# Minibinder against segregation and condensation protein B

Segregation and condensation protein B (ScpB) from Spirochaetota works with the SMC complex in organizing and segregating bacterial chromosomes. The sequence here may be a single domain of it.

MNEQLDLDAALISAILFLENEPISEEKLAKISGLTLEQTSLALQRICSEFDQPIHGFAPIRREERWIFAPKLAFWDKLKDHYGKRNEMRLSRAAMETLAIIAYSQPITRAEIEAIRGVNVDAMVRLLLEKNLIAEISKRDVPGKPMQYGTTKEFLRCFGLNSIEDLPKLDEVENSRFSRLETPEG

The site is a mostly helical surface. One target helix runs through K84, R85, M88, R92, M95, E96, A99 and Y103, so basic residues, an acid and greasy positions share one face. Across from it lie F154, C157 and F158, then a loop stretch with G159, L160, L166, P167 and K168, followed by L169 and V172. I115 and R116 sit at another edge.

Every structure and every binding effect on this page is computed; none has been measured.

The binder is a 71-residue minibinder.

Starting design: MQEAMLEAAKIIYNKDEDFTLEEFEEIVDEYLKENGLDLFDDDNYEENQFYILRLYMKYLAAVRRKKIRKR

A model of the two together, with the target as the first chain:
Amino acid sequence: MNEQLDLDAALISAILFLENEPISEEKLAKISGLTLEQTSLALQRICSEFDQPIHGFAPIRREERWIFAPKLAFWDKLKDHYGKRNEMRLSRAAMETLAIIAYSQPITRAEIEAIRGVNVDAMVRLLLEKNLIAEISKRDVPGKPMQYGTTKEFLRCFGLNSIEDLPKLDEVENSRFSRLETPEG
Amino acid sequence: MQEAMLEAAKIIYNKDEDFTLEEFEEIVDEYLKENGLDLFDDDNYEENQFYILRLYMKYLAAVRRKKIRKR
């Protein structure tokens, strides 16, 4: 048992714990003050320790960079809770556009733009690419503009059995409206 | 739980600020804790996470309609 190696491993593991993004061995060496060789040996010692079954996460090497991550064996149990959050990494603008479509579908691009007050071409394209919305049908008016709506993938990402299970705008507005309408009575 | 989350959303809706999903979740979590509830320790954790996403969608739709009416 090399006591200095264990101390080096402890330092490197602390750095890995503090880093939220994959980090190179060179940068680990610079931060720790260890040589590249000492850093590599420390990483091997950390891998050996975290290979024990009591540990739920371990150092993972991807493209010559290192990060602590949950062991792959647990991902089937964890992905329903944590994987879904990554799938909803949309900007506020994209989420707002999605919200408008979800609550007003079937809706045309021009109608979305009227509500948003800005051009929505990029947002609609992004939502189509992510399969959160789809082209439903053309509206039977001059120009025959395409109408958009949400998909099964949208339902999956929001944990819905049906689009009708979204909290209704009228439900919140009605509750507030009912209470506010009686103040002067 | 969901009733408390809805009440938090109503408070957020009345604020004149734009919030990200993360900021929205933080405010909801703070409100729940003030009322003796914990968003992440509830037996219905998964449903709570979905419900907060649904409330955020509702918030965004409602806020946008409010701004349109002022134009």

Its third helix does most of the work. F50, L53, M57, L60 and A61 of the binder lie against the greasy parts of the site, while R54 and K58 reach backbone groups in the target's loops. Closer to the binder's start, D18 pairs with the target's R92 and E25 with its R85. Each step below is compared with the parent, the best design so far.

## Step 1: Q2R and R54Q

The Q2R and R54Q form of the binder is predicted to grip the target more tightly, and it becomes the parent. In the old design, the side chain of R54, on helix 3, hydrogen-bonds to the backbone of the target's F158 and G159 and lies against L160 and P167. Q54 keeps the F158 bond and both packing contacts but loses the bond to G159. The pose shifts, and the binder's L55 now meets P167. Position 2, on helix 1, has no steady contact before or after. The new L55 contact may help, but the two substitutions are not separated.

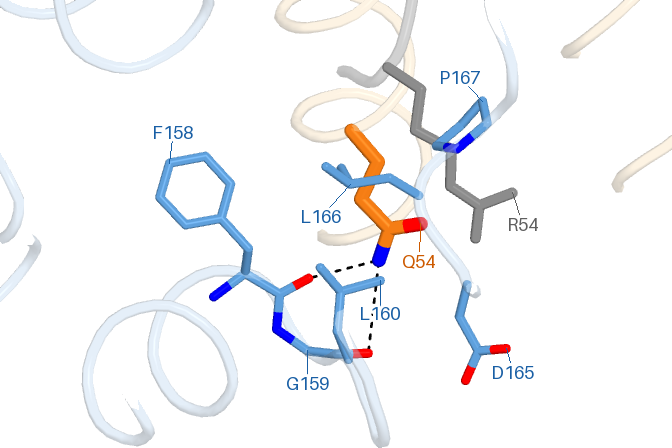
R54Q, with the old side chain in gray, the new one in orange and the target's F158, G159, L160, D165, L166 and P167 in blue. Here and below, any dashes link polar atoms that lie close in one sampled model; a bond that most other predictions lack is treated as absent in the text.

## Step 2: Q49E

If the binder is given Q49E, it will likely bind the target better, so this substitution is carried forward. Q49, on helix 3, makes no steady contact. E49 comes only lightly against the target's K84 and R85, and the binder's F40 gains a contact with K79. A plausible reason is charge: an acid suits a spot beside two basic residues, even without a close salt bridge.

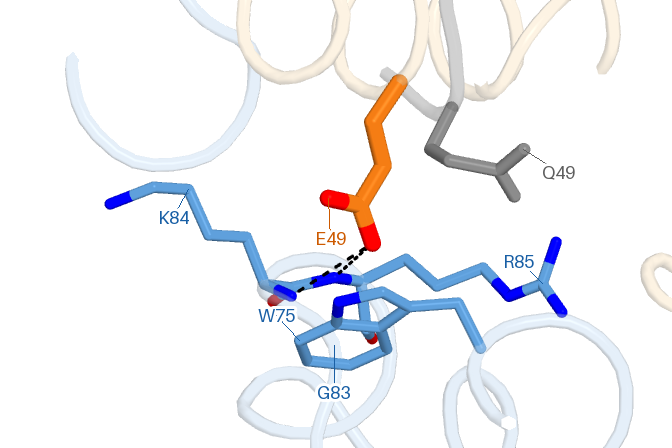
Q49E beside the target's W75, G83, K84 and R85.

## Step 3: E49Q, F50Y and Y59D

Introducing E49Q, F50Y and Y59D into the binder is predicted to decrease its affinity for the target by a large margin, and the parent stays. All three positions are on helix 3. In the parent, E49 lies near the target's K84 and R85, F50 packs against K84, C157, F158 and G159, and Y59 lightly meets R92. The model finds no dependable placement for the triple variant, so there are no new contacts to compare. E49Q gives up the negative charge near two basic residues, which may contribute, but the size of the drop can't be assigned to any one substitution.

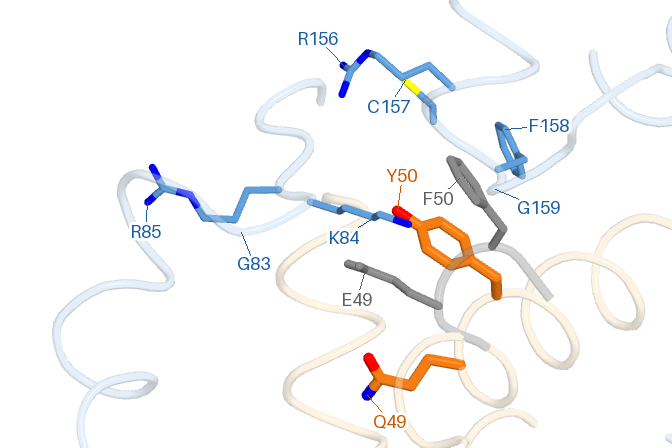
F50Y and E49Q near the target's G83, K84, R85, R156, C157, F158 and G159.

## Step 4: K10R, F40Y and M57L

Under K10R, F40Y and M57L, the interface with the target is expected to become stronger, and all three substitutions enter the parent. On helix 1, K10 has no steady contact, while R10 forms a salt bridge with the target's D170. In a loop, Y40 keeps the parent's contacts with W75 and K79 but loses D76. On helix 3, L57 still packs against A99, F154 and F158 but no longer meets M95 or L98. The added charge pair at position 10 is one likely contributor, though the three changes are not tested apart.

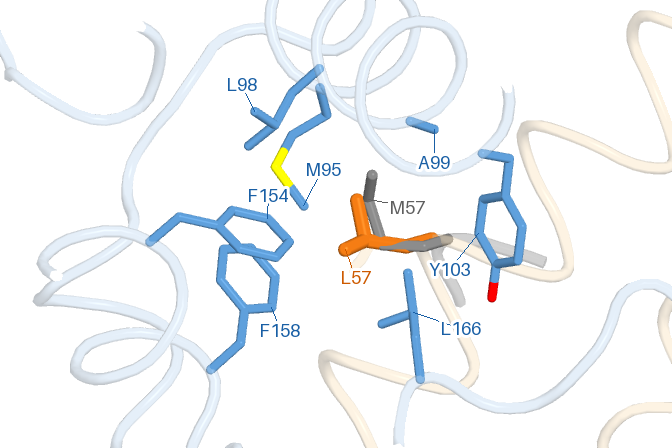
M57L among the target's M95, L98, A99, Y103, F154, F158 and L166.

## Step 5: F50W and L60K

The F50W and L60K form of the binder is predicted to grip the target far less tightly, so the parent is kept. In the parent, F50 lies against the target's K84, C157, F158 and G159, and L60, further along helix 3, packs against R92, M95 and E96. The variant has no reliable modelled pose. K60 would put a charged side chain where a greasy one meets M95, with the like-charged R92 close by, which may be part of the problem. The larger ring at position 50 arrives in the same step, so its share is unknown.

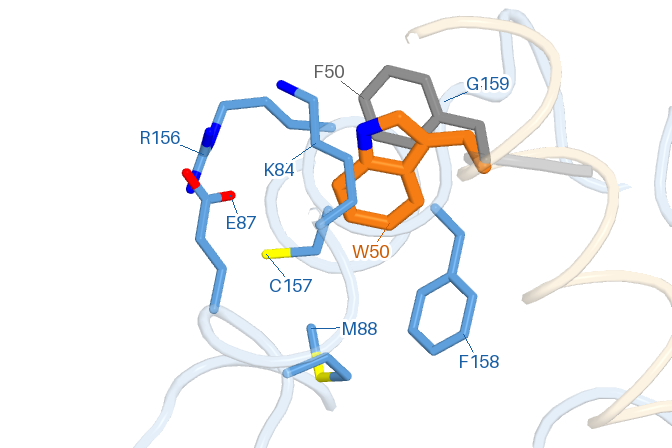
F50W, laid onto the earlier design's pose, near the target's K84, E87, M88, R156, C157, F158 and G159.

## Step 6: Y40W

If the binder is given Y40W, it will likely bind the target no differently, and the parent stays. Y40 sits in the loop before helix 3 and packs against the target's W75 and K79. W40 keeps W75 and loses K79. One aromatic ring replaces another, so the contact with W75 may be enough to hold the balance.

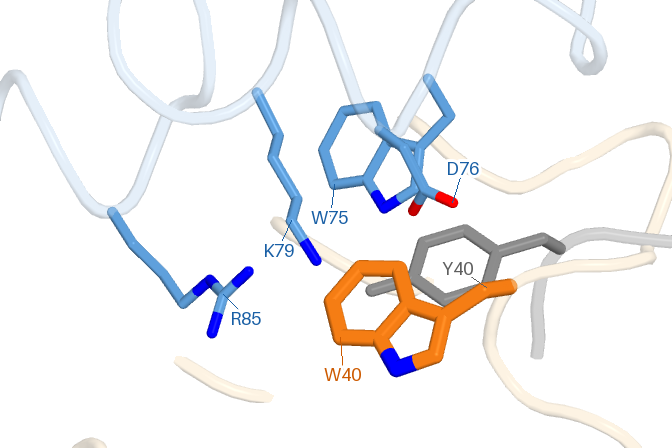
Y40W near the target's W75, D76, K79 and R85.

## Step 7: F19L, Y45F and Y56I

Introducing F19L, Y45F and Y56I into the binder is predicted to decrease its affinity for the target greatly, and the parent stays. In the parent, the backbone of F19, in a loop, hydrogen-bonds to the target's R92. On helix 3, Y45 lightly meets the target's R62 and A69, and Y56 packs against M95. The variant takes a different pose: L19 has only a slight contact with R92, F45 has none that is steady, and I56 moves to Y103, P167 and V172. The lost hydrogen bond may matter, but the changed pose and the three substitutions can't be untangled.

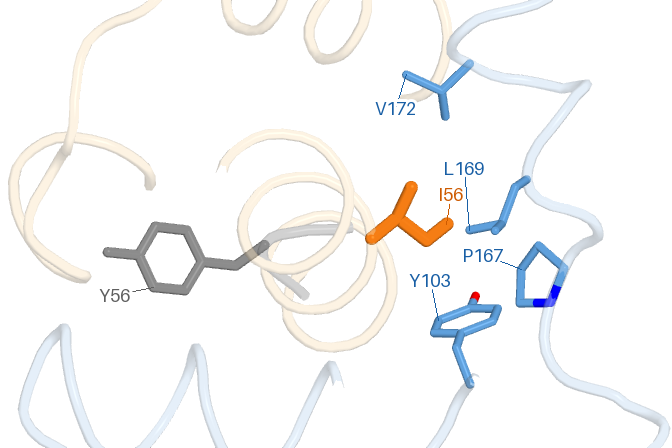
Y56I near the target's Y103, P167, L169 and V172, with the old binder laid onto the new pose.

## Step 8: D42G, Q54L and R65H

Under D42G, Q54L and R65H, the interface with the target is expected to become much weaker, so none of the three is kept. The side chain of Q54 hydrogen-bonds to the backbone of the target's F158 and packs against L160, L166 and P167. L54 still packs against F158, L160 and P167 but cannot make that bond. R65, also on helix 3, loses its hydrogen bond to S104 and its contact with L169 when it becomes histidine. In the loop, position 42 trades a light touch on R62 for one on L72, and the binder's L55 lets go of P167. The loss of polar contacts at 54 and 65 is a reasonable explanation, with the shares unresolved.

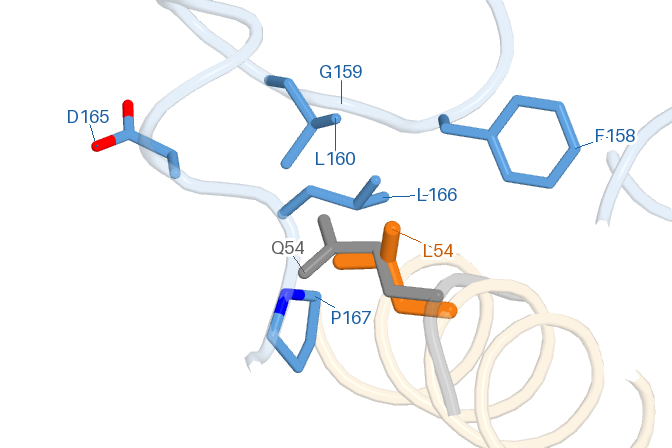
Q54L near the target's F158, G159, L160, D165, L166 and P167.

## Step 9: F50N

The F50N form of the binder is predicted to grip the target about as tightly as the parent, which stays in place. F50, on helix 3, packs against the target's K84, C157, F158 and G159. N50 loses C157 but keeps the other three and adds a hydrogen bond to K84. That polar contact may make up for the missing aromatic ring. Tested alone, then, this substitution gives no sign that position 50 must be aromatic.

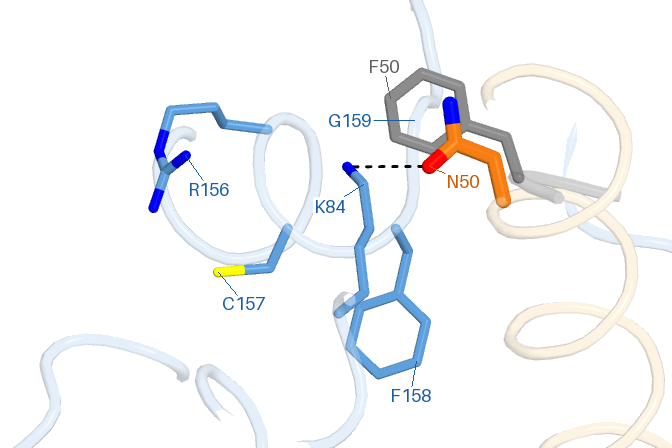
F50N near the target's K84, R156, C157, F158 and G159.

## Step 10: R69Q

If the binder is given R69Q, it will likely bind the target about as well as before, and the parent stays. Position 69 is near the end of helix 3, and neither arginine nor glutamine makes a steady contact there. Removing a positive charge that has no settled partner would be expected to cost little.

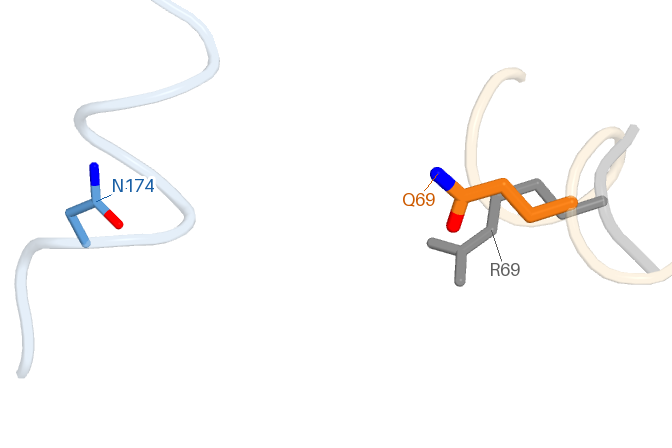
R69Q near the target's N174.

## Step 11: E46K, E49I and L53F

Introducing E46K, E49I and L53F into the binder is predicted to decrease its affinity for the target by a large margin, and the parent stays. In the parent, E46 forms a salt bridge with the target's K84, E49 packs against the same lysine, and L53 lies against F158. K46 pairs with the target's E19 instead, I49 has no steady contact, and F53 meets both M95 and F158. The pose shifts too: the binder's D18 and F19 lose their bonds to R92, and E25 loses R85, while Y13 and D16 pick up contacts with R92. Taking two acids away from K84 probably hurts, although F53 can't be judged separately.

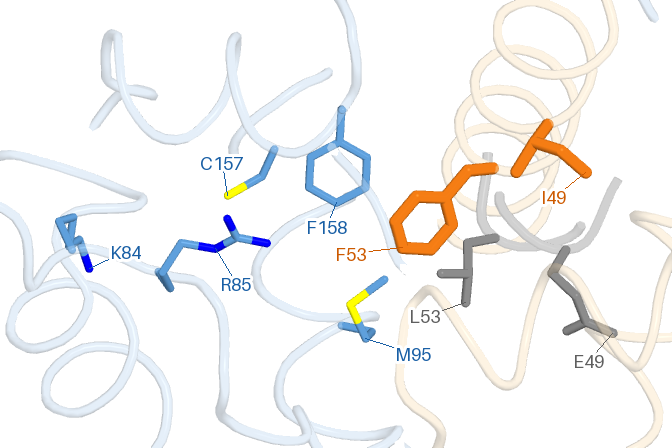
L53F and E49I near the target's K84, R85, M95, C157 and F158.

## Step 12: D42K

Under D42K, the interface with the target is expected to become neither stronger nor weaker, and the parent stays. D42, in the loop before helix 3, only brushes the target's R62, and K42 has no steady contact. Even a reversed charge changes little, perhaps because the side chain has no firm partner to lose.

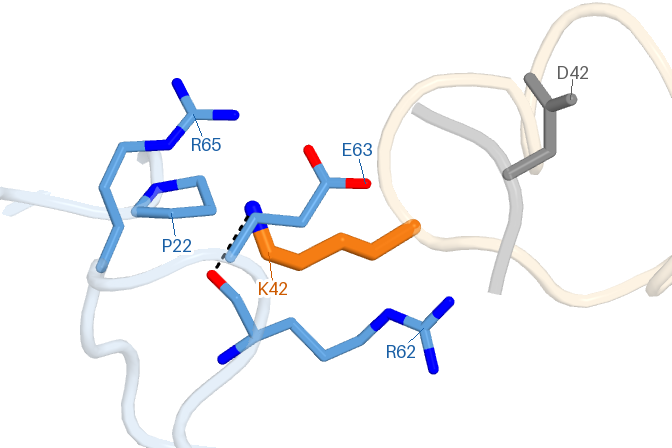
D42K near the target's P22, R62, E63 and R65, with the old binder laid onto the new pose.

## Step 13: E26D, A61V and R71Q

The E26D, A61V and R71Q form of the binder is predicted to grip the target more tightly, and it becomes the parent. On helix 3, A61 packs against the target's Y103, while V61 meets A99, Y103 and L169. The binder's R64 also gains a contact with R116. Position 26, on helix 2, and position 71, at the chain's end, have no steady contact before or after. The larger greasy side chain at 61 is the likeliest contributor, but it is not tested alone.

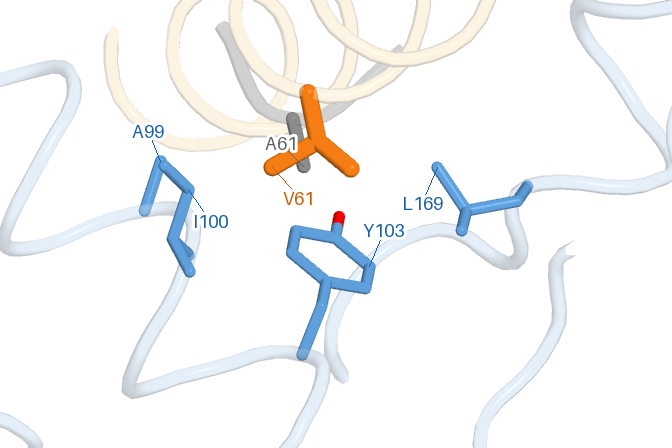
A61V near the target's A99, I100, Y103 and L169.

## Step 14: D42E

If the binder is given D42E, it will likely bind the target about as well as the parent, which is kept. D42 has no steady contact in this parent. The longer E42 packs against the target's L72, and the side chain of the binder's E49 gains a hydrogen bond to the backbone of K84. An acid resting on a greasy leucine is not an obvious gain, which may be why the extra contact doesn't show in the outcome.

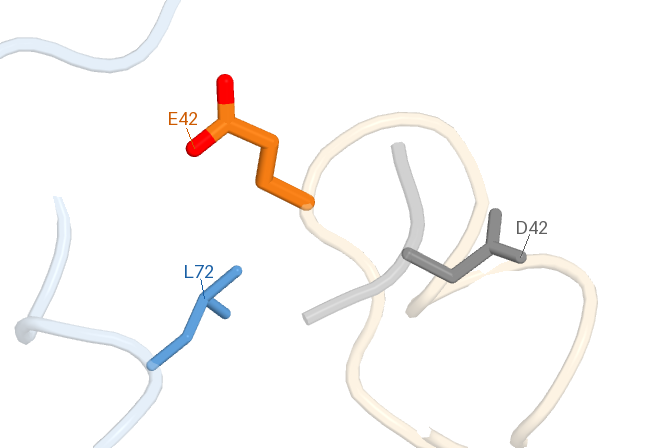
D42E near the target's L72, with the old binder laid onto the new pose.

## Step 15: F19Y, E22D and L60A

Introducing F19Y, E22D and L60A into the binder is predicted to decrease its affinity for the target, and the parent stays. L60, on helix 3, packs against the target's R92, M95 and E96, but A60 only grazes E96 and A99. In the loop, Y19 no longer makes the backbone hydrogen bond to R92. On helix 2, D22 gains a salt bridge with R85. The binder's Y40 also reaches K79, and its L53 reaches M88. These gains don't offset the drop, and the much smaller side chain at 60 is one plausible cause among the three substitutions.

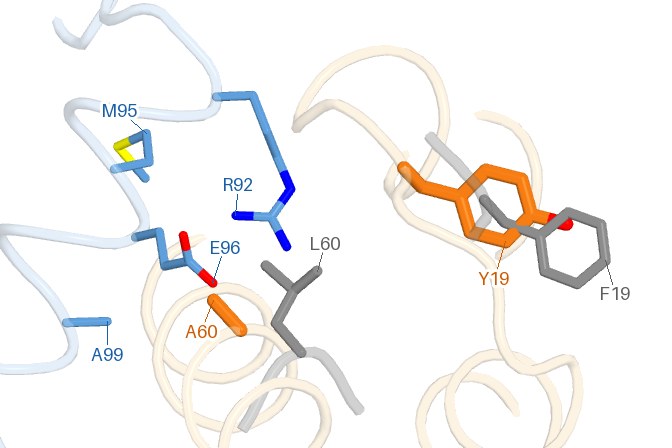
L60A and F19Y near the target's R92, M95, E96 and A99.

## Step 16: E22D

Under E22D, the interface with the target is expected to become neither stronger nor weaker, so the parent stays. E22, on helix 2, has no steady contact, whereas D22 forms a salt bridge with the target's R85. The binder's K58 also gains Y103, and its L60 loses R92. R85 already pairs with the binder's E25, so a second acid may add little. By itself, this substitution shows no harm that would explain the previous step.

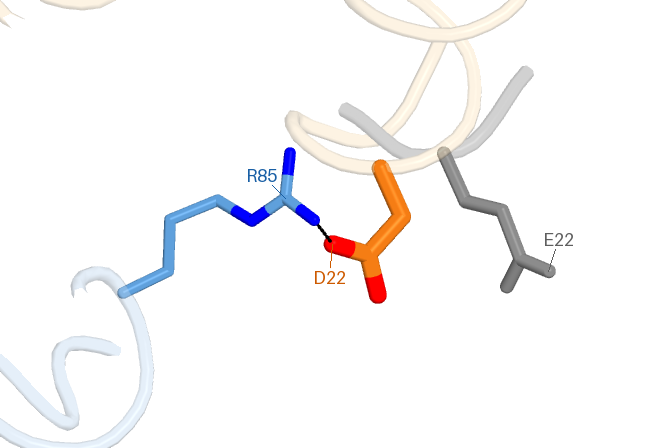
E22D near the target's R85.

## Step 17: R10K, Q54R and K58I

The R10K, Q54R and K58I form of the binder is predicted to grip the target far less tightly, and the parent stays. In the parent, R10 packs against the target's V172. Q54 hydrogen-bonds through its side chain to the backbone of F158 and lies against L160 and P167. K58 packs against P167, K168 and L169, and its side chain bonds to the backbone of K168. The variant yields no trustworthy pose. I58 cannot make that hydrogen bond, which may contribute, but the three changes are not separated.

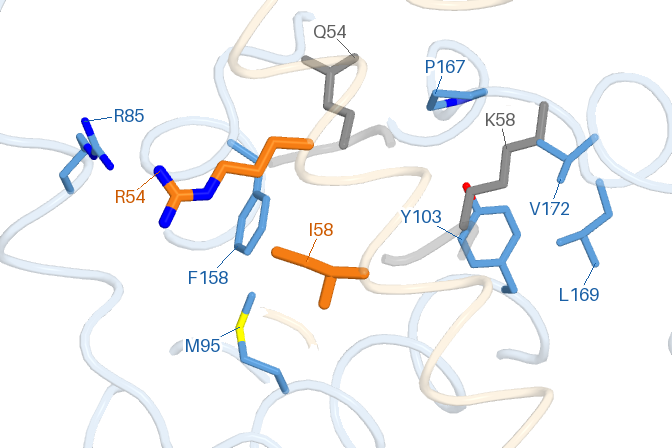
K58I and Q54R, laid onto the earlier design's pose, near the target's R85, M95, Y103, F158, P167, L169 and V172.

## The best design

The parent left by step 13 is the best design overall, with a predicted affinity far above that of the starting design. It carries Q2R, K10R, E26D, F40Y, Q49E, R54Q, M57L, A61V and R71Q.

Final design: MREAMLEAARIIYNKDEDFTLEEFEDIVDEYLKENGLDLYDDDNYEENEFYILQLYLKYLVAVRRKKIRKQ

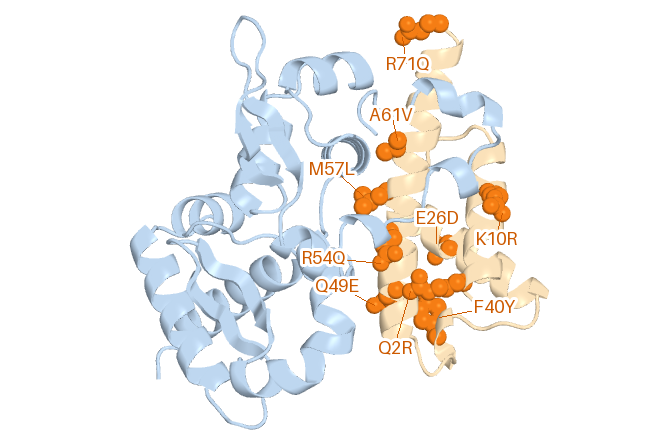
The whole final complex, with the target in pale blue, the binder in pale orange and the side chains that differ from the start as orange spheres.

## What this target wants from a binder

The predictions favor a helix that lays greasy side chains along the target's M95, A99, Y103, F154 and F158. In the final design, L53, L57, L60 and V61 of the binder fill that role. Leucine at 60 looks worth keeping, since both lysine and alanine there belong to weaker variants, though never alone. Valine at 61 and leucine at 57 both arrive in groups that improve the prediction.

Near the target's K84 and R85, the predictions favor acids. Q49E is the clearest case because it is tested alone. E46 and E25 also form salt bridges here in modelled designs, but a further acid at position 22 adds nothing visible. Position 50, beside K84 and F158, accepts phenylalanine or asparagine equally well; tyrosine and tryptophan appear only in groups that fare far worse, so their own effects stay open.

By the target's loop, side chains that can hydrogen-bond to its backbone look useful: glutamine at 54, reaching F158, and lysine at 58, reaching K168. Greasy replacements at either position occur only in much weaker groups. Phenylalanine at 19 is also a cautious choice, since both variants there lose the backbone bond to R92 and score lower in company with other changes.

At the edges there is more freedom. Position 40 takes tyrosine or tryptophan against W75, position 42 takes aspartate, glutamate or lysine, and position 69 takes arginine or glutamine, all with little predicted effect. The things to avoid, as far as these predictions go, are removing the acids that face K84, putting a charge or a very small side chain at 60, and giving up the polar reach at 54 and 58.